# Minibinder variants against a DUF302 domain-containing protein

The target is the DUF302 domain-containing protein from *Tulosesus angulatus*.

Target sequence: MPTKSISLCTEARIVSYASKTPFSDIRASFEFHINKSKVEPKVLLSLKKASSAEDIARIVKGVTKSGDFLFFAELPYYPWLQTLTTNSEVQRFVSYIFGNPLIARHILEHEPAAGLFIPLRILIQEHHSTQGSPEKNEERTTVTTLSYHLPSSLLPVVTLDANAALKDALLDLDSKIEKLVLSVLKDDAKVPAQSRL

Starting binder sequence: SKRLKELYEVAKELYEDAKEGYESGDEEADVSEYNVNLLEEYVEKVKKALEKAEASGDEDEADAAYKKLFSQFPFIFLMLLGSRPARR

The two are predicted to dock like this:
Amino acid sequence: MPTKSISLCTEARIVSYASKTPFSDIRASFEFHINKSKVEPKVLLSLKKASSAEDIARIVKGVTKSGDFLFFAELPYYPWLQTLTTNSEVQRFVSYIFGNPLIARHILEHEPAAGLFIPLRILIQEHHSTQGSPEKNEERTTVTTLSYHLPSSLLPVVTLDANAALKDALLDLDSKIEKLVLSVLKDDAKVPAQSRL
Amino acid sequence: SKRLKELYEVAKELYEDAKEGYESGDEEADVSEYNVNLLEEYVEKVKKALEKAEASGDEDEADAAYKKLFSQFPFIFLMLLGSRPARR
């Protein structure tokens, strides 16, 4: 017989940052900062075949250098949703799956329940400020947001209070994500053009 | 076409490993028939793109195909993070 349990979590928090930088520019900057172009097929194969924590760490740090995160996947929802949504324009949005196995280990080894939100997800959305007012060019004044669940808010407080190492790892992850998003929003992190593009 | 060729070789190796794990019947391989079929379809797409690029010699087209194929299959990253073939 299956058993159902419902657990109360702390208040889950969504952090959102807004920018007037265009959606495509924010998206490109975010991809650069999570090392999308550096996660090549041979890197993926090496990670798949790695047999020790030391080998995984060497491969990960070789990609991230001084940064913290690797690209895992992107979920470009809006073209699919636009196909299903007749007679209206769907605003652009995309989710990214990203993370770092070295950071994830420090959390998951203490609390496998964190697998509900690791690897990390961030949502990048385009918002039009004046929908329904077409006679002015204010529709060109768009806002782009980056939103994510704050990792330290996704486990019960009692769990965090019982394990200082787990709590510290989640707070550290909170800081690293904030650093990432602030770096994306500075506009000084342009994605380099590939010479072979 | 160098990156596209590398993508093909990696995808093919992932497919062969997944196929072997599934056909072995080893539950610890954590590979489903769905995953094997998905990888097979992906490998075929990459192979066709590689053959087209090699026939044309157009490196810009090859780079565009590489970016599309690599970014359009995020499941590859999830498979690498979520499962490994069991080995005896």
């Amino acid at each position: 017989m299956p058993t159902k349990s419902i657990s109360l979590c702390t208040e889950a928090r969504i952090v959102s940052y807004a920018s007037k930088t265009p959606f495509s520019d924010i998206r490109a900057s975010f991809e650069f900062h999570i090392n999308k172009s550096k996660v090549e097929p041979k890197v993926l194969l090496s990670l798949k075949k790695a047999s020790s924590a030391e080998d995984i760490a060497r491969i990960v740090k070789g990609v991230t250098k001084s940064g913290d995160f690797l690209f895992f996947a992107e979920l470009p929802y809006y073209p699919w949703l636009q196909t299903l949504t007749t007679n209206s324009e769907v605003q652009r949005f995309v989710s990214y799956i990203f993370g770092n196995p070295l950071i994830a280990r420090h959390i998951l080894e203490h609390e496998p329940a964190a697998g509900l939100f690791i690897p990390l997800r961030i949502l990048i959305q385009e918002h039009h400020s004046t929908q329904g007012s077409p006679e002015k060019n204010e529709e060109r004044t768009t806002v782009t947001t980056l939103s994510y669940h704050l990792p330290s808010s996704l486990l019960p407080v009692v769990t965090l209070d019982a394990n200082a190492a787990l709590k510290d790892a989640l707070l550290d992850l909170d800081s690293k994500i904030e650093k990432l998003v602030l770096s994306v929003l500075k506009d000084d992190a342009k994605v380099p053009a590939q010479s072979r593009l | 076409s160098k990156r596209l060729k590398e993508l093909y070789e990696v995808a093919k190796e992932l497919y062969e490993d997944a196929k072997e794990g599934y056909e072995s019947g080893d539950e610890e391989a954590d590979v489903s028939e769905y995953n094997v079929n998905l990888l097979e379809e992906y490998v075929e797409k990459v192979k066709k793109a590689l053959e087209k690029a090699e026939a044309s010699g157009d490196e810009d087209e090859a780079d565009a195909a590489y970016k599309k194929l690599f970014s359009q299959f995020p499941f590859i990253f999830l498979m690498l993070l979520g499962s490994r073939p069991a080995r005896r």

All structures and outcomes reported here are computed predictions that have not been checked by experiment.

## Binder helix 3 and its neighbour, helix 1

S71L+F77E ranks lower than the starting design, which remains the reference, meaning the best design so far. Binder Ser71 has no stable target contact, whereas Phe77 rests against target Leu44. The variant cannot be placed on the target with confidence. A carboxylate beside a leucine is a plausible cause, since charged groups are costly to bury, but Leu71 may also contribute.

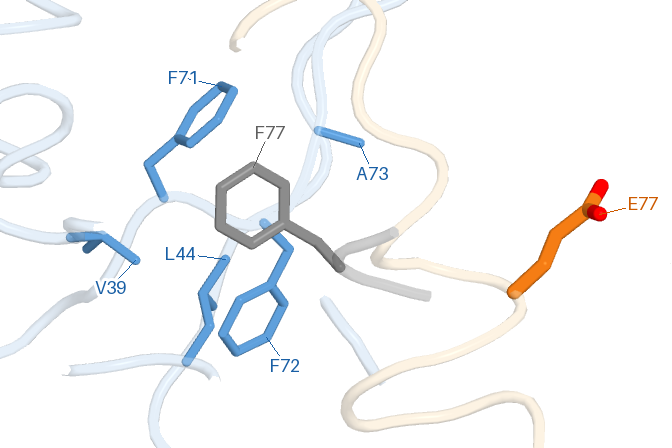
F77E, overlaid on the earlier design's pose near target Leu44, Phe71 and Phe72, with the old side chain gray, the new one orange and target residues blue. In every panel, a dashed line is a polar contact in that particular model; a bond that most other predictions lack is treated as absent in the text.

With P74S+A86V, the modelled interface improves, and this variant becomes the reference. Binder Pro74 lies against target Ala73; its replacement, Ser74, hydrogen bonds to the backbone of target Phe72, in a strand. Serine offers a hydroxyl and a backbone NH, both absent in proline. Binder loop position 86 has no lasting contact as either residue, so Ser74 is the likelier source of the gain.

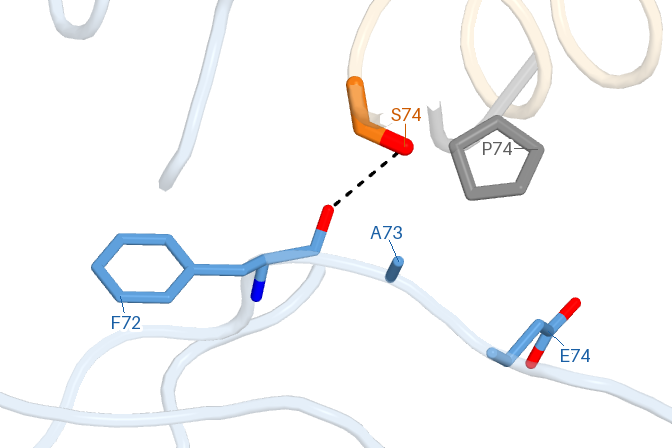
P74S beside target Phe72, Ala73 and Glu74.

V10I+S74F ranks far worse and is discarded. In the reference, binder Val10 sits against target Pro41, Lys42 and Leu45, while Ser74 bonds to the strand backbone. No reliable pose remains after the edits. Both add bulk, and phenylalanine also removes the hydroxyl, so crowding or a lost hydrogen bond could be responsible.

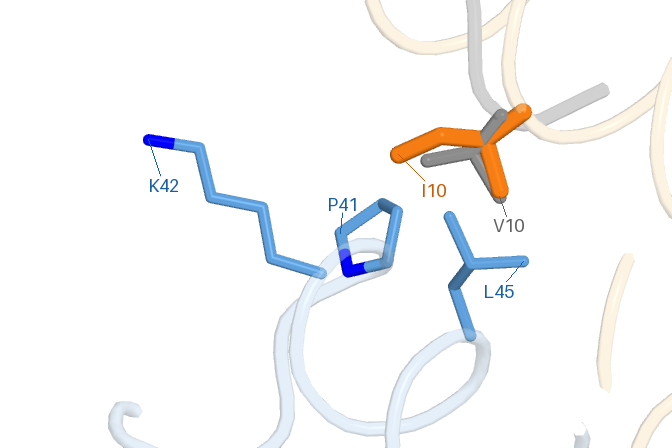
V10I with target Pro41, Lys42 and Leu45.

E13I+F70Y leaves the ranking essentially unchanged, and the reference is kept. Binder position 13 exchanges a salt bridge with target Lys49 for nonpolar contact with Leu45. Binder Phe70 touches target Glu40, Pro41 and Leu44; Tyr70 retains Pro41, reaches Phe71 and hydrogen bonds to the Val39 backbone. Either both edits are tolerated or their effects cancel.

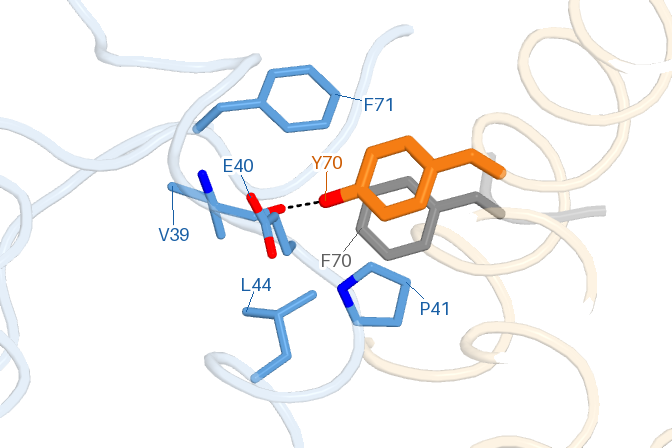
F70Y among target Val39, Glu40, Pro41, Leu44 and Phe71.

Predicted affinity decreases sharply for E6R+F70H, which is not retained. Binder Glu6 lies near the like-charged target Glu40, but also contacts Lys42 and hydrogen bonds to its backbone. Arginine would remove that repulsion while bringing positive charge toward the lysine. At binder position 70, histidine offers a smaller, more polar ring to target Pro41 and Leu44. The pose becomes uncertain, and neither edit can be singled out.

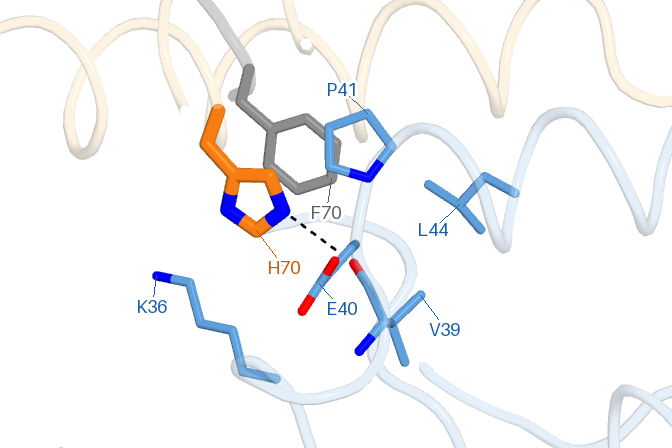
F70H near target Lys36, Val39, Glu40, Pro41 and Leu44.

F70M+F77A also ranks far below the reference and is dropped. It removes the binder rings on both sides of target Leu44: Phe70, which also meets Glu40 and Pro41, and Phe77, which also meets Lys48. The model finds no convincing arrangement for the complex. Flexible methionine and small alanine probably cover this nonpolar patch too poorly.

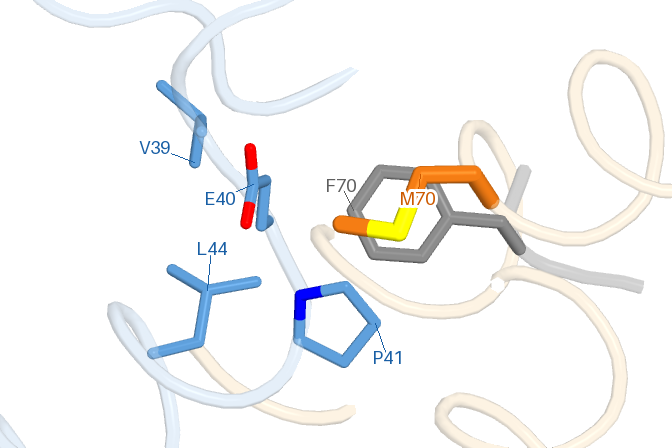
F70M facing target Val39, Glu40, Pro41 and Leu44.

The modelled interface deteriorates with Y66R+F73Y, so the reference stands. Binder Tyr66 only grazes target Pro41, while Phe73 nestles against Pro41 and Leu44. The variant's placement is unreliable. A new hydroxyl at position 73 may lack a partner in these nonpolar surroundings, although the charge introduced at position 66 could matter as well.

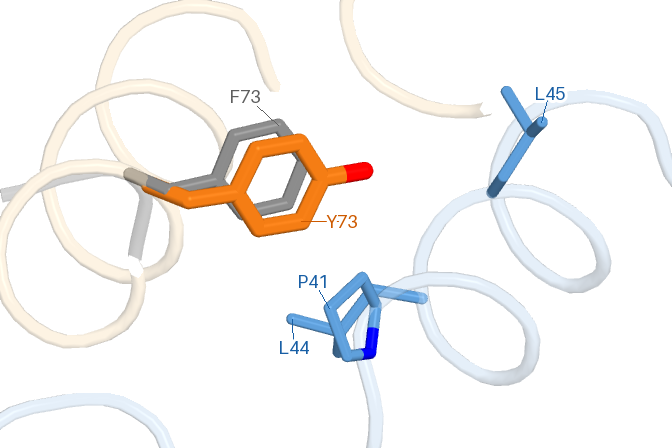
F73Y next to target Pro41, Leu44 and Leu45.

## The target helix from Pro41 to Lys49

E13V+L80R ranks worse and is set aside. Valine cannot reproduce the salt bridge between binder Glu13 and target Lys49, and arginine puts a positive charge where binder Leu80 brushes target Lys48. No dependable pose emerges. Because the E13I variant loses the same salt bridge and holds its rank, repulsion near Lys48 may be the better explanation.

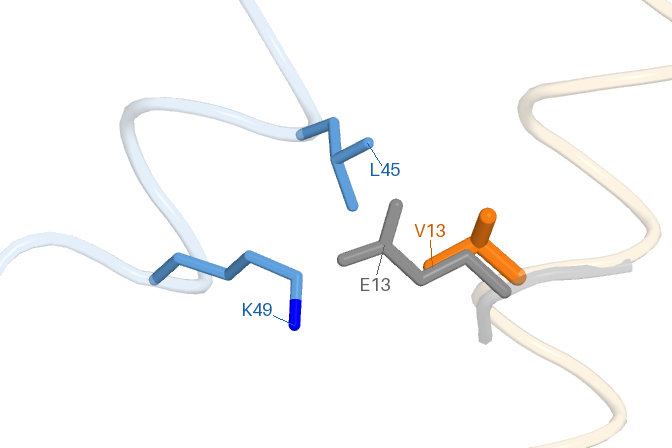
E13V opposite target Leu45 and Lys49.

Predicted affinity increases with V31A+F77I, and both edits pass into the reference. Binder Ile77 touches target Leu44 and Lys48, as Phe77 did, and loop position 31 makes no persistent contact before or after. The gains appear elsewhere: binder Asp30 forms a salt bridge with target Lys48, and binder Leu78 reaches target Ile97. The smaller side chains may let the binder settle differently. Taken with the glutamate and alanine variants, this suggests that position 77 needs nonpolar bulk but not a ring.

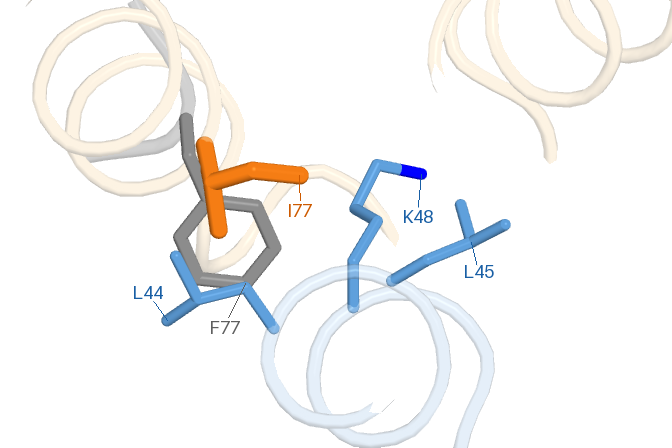
F77I against target Leu44, Leu45 and Lys48.

E6D+V10W ranks much lower and is not carried forward. Aspartate shortens binder Glu6 but keeps the negative charge near target Glu40. Tryptophan is far larger than binder Val10, which fits against target Pro41, Lys42 and Leu45. As with the V10I variant, the pose is no longer trustworthy. This suggests limited room at position 10, though neither enlargement is tested alone.

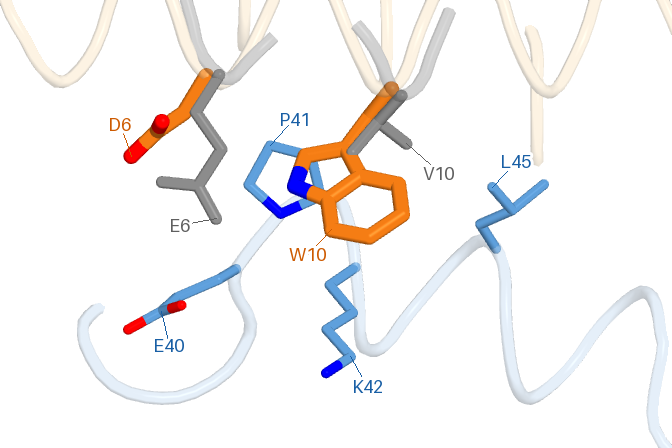
V10W and E6D with target Glu40, Pro41, Lys42 and Leu45.

For E13S+D17L, predicted affinity decreases, leaving the reference in place. Binder Glu13 and Asp17 both form salt bridges with target Lys49, and Glu13 also leans on Leu45. Ser13 scarcely reaches Leu45, and Leu17 meets Lys49 without pairing its charge. Elsewhere, binder Asp30 loses its bridge to target Lys48. Binder Ser74 trades its hydrogen bond to target Phe72 for contact with Phe71, and binder Ser83 gains a backbone hydrogen bond to Lys48. Stripping away both acidic partners of Lys49 probably outweighs these additions.

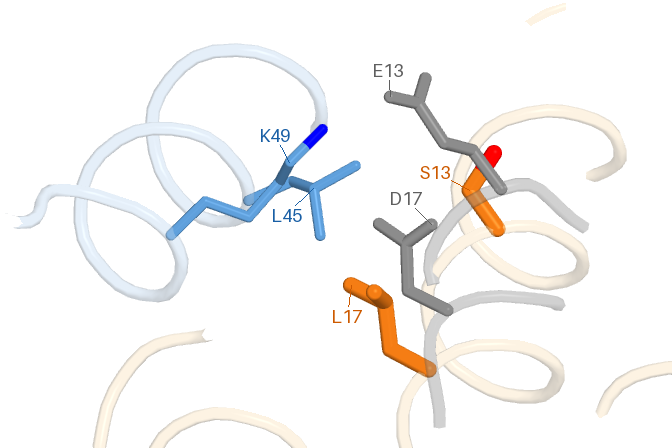
E13S and D17L alongside target Leu45 and Lys49.

## The target strand and the end of the helix

S71R+L81W ranks higher and takes over as the reference. Binder Ser71 is only in marginal contact with target Glu74, whereas Arg71 forms a salt bridge with it and lies along Glu74 and Pro76. Binder Trp81 keeps the contact that Leu81 made with target Lys48 and extends to Leu47. In addition, binder Phe75 meets target Glu74, and binder Ser83 makes a backbone hydrogen bond to Lys48. Both the charge pairing and the broader nonpolar surface plausibly help.

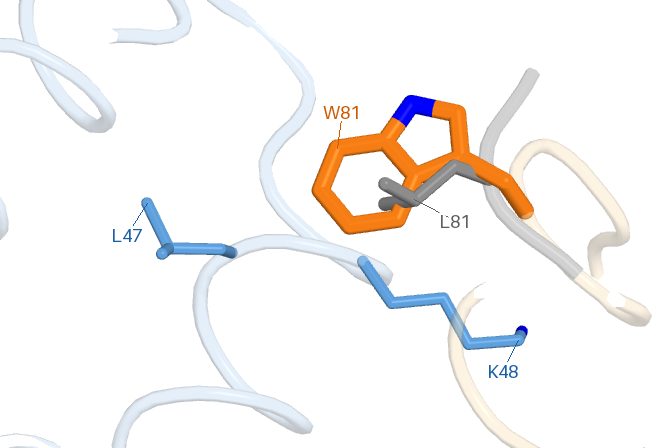
L81W beside target Leu47 and Lys48.

With L14F+F73I, the modelled interface deteriorates severely, and the edits are rejected. In the reference, binder Leu14 fits against target Leu45 and Lys48, and binder Phe73 against Pro41 and Leu44. The variant has no well-defined pose. Both replacements are hydrophobic, which points to shape: a ring may crowd position 14, while isoleucine may leave a gap at position 73.

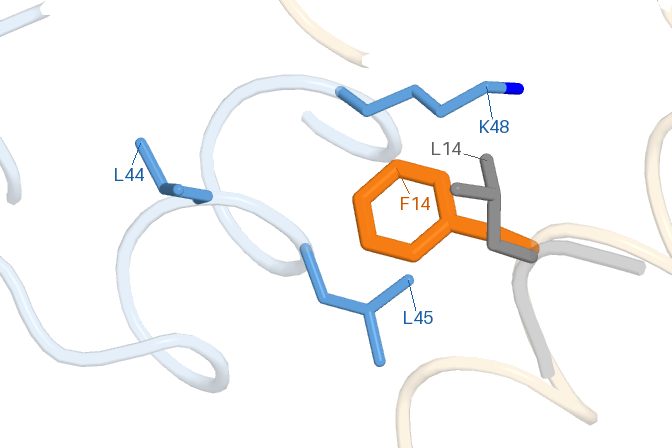
L14F near target Leu44, Leu45 and Lys48.

E13Y+R71Y ranks far worse, and the reference is unchanged. Binder Tyr13 still touches target Leu45 and Lys49, and binder Tyr71 still touches target Glu74 and Pro76, but the salt bridges to Lys49 and Glu74 disappear. Binder Asp17 also loses its bridge to target Lys49, Ser74 its hydrogen bond to target Phe72, and Ile77 its contact with target Leu45. Aromatic packing appears to be a poor substitute for these polar interactions, and the rings may displace neighbouring contacts.

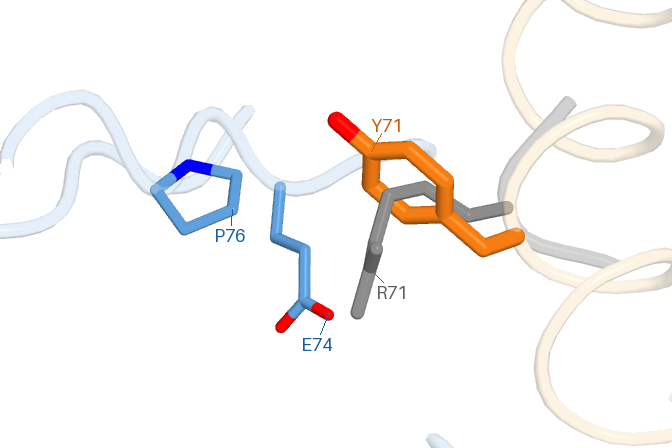
R71Y with target Glu74 and Pro76.

## Binder positions outside the contact surface

S32T+E54L ranks better and becomes the reference. Neither binder position 32, in a loop, nor position 54, in helix 2, holds a stable target contact before or after the edits. The contacts therefore do not explain the gain; an effect on the binder's own fold is possible.

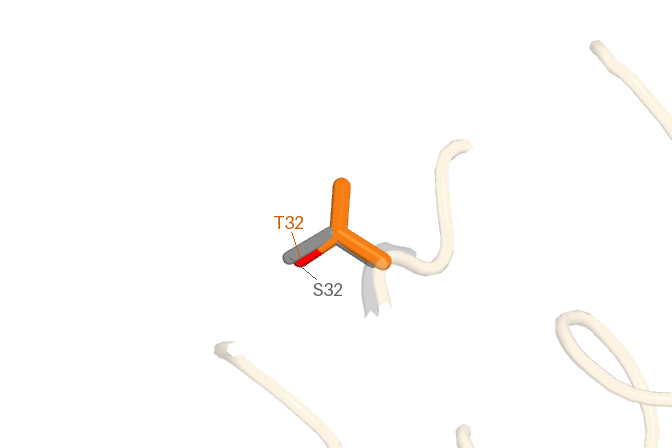
S32T, with no target residue near enough to be drawn.

## The resulting interface

This last variant is the best overall and carries V31A+S32T+E54L+S71R+P74S+F77I+L81W+A86V. It ranks far higher than the starting design, and its interface is predicted with confidence.

Final binder sequence: SKRLKELYEVAKELYEDAKEGYESGDEEADATEYNVNLLEEYVEKVKKALEKALASGDEDEADAAYKKLFRQFSFIILMLWGSRPVRR

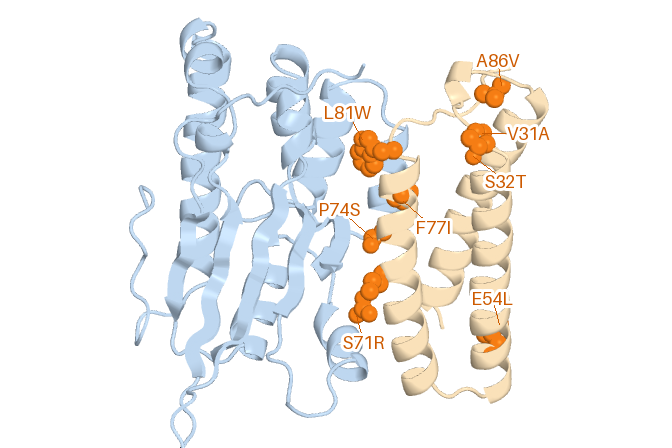
The final complex, with the target pale blue, the binder pale orange and side chains that differ from the start as orange spheres.

The predictions favor close-fitting nonpolar cover for target Pro41, Leu44 and Leu45, supplied by binder Leu7, Val10, Leu14, Phe70, Phe73 and Ile77. Compact aliphatic side chains appear to suit positions 10 and 14, and phenylalanine position 73. Position 70 seems to accept phenylalanine or tyrosine, and position 77 a substantial hydrophobe. Binder Trp81 extends this cover to target Leu47 and Lys48, while binder Phe75 and Leu78 reach the strand surface around target Ile97.

Around this core, the predictions favor complementary polar groups: acidic binder residues at 13 and 17 for target Lys49, arginine at 71 for target Glu74, and a small serine at 74 for the target Phe72 backbone. Binder Ser83 and Arg84 add hydrogen bonds to target Lys48.

Because every variant pairs edits, these position-level preferences remain inferences. With that limit, the predictions argue against extra bulk at binder positions 10, 14 and 74, a charged or very small residue at 77, and replacing Phe73. They also disfavor added positive charge near the target lysines, and leaving target Lys49 without an acidic partner.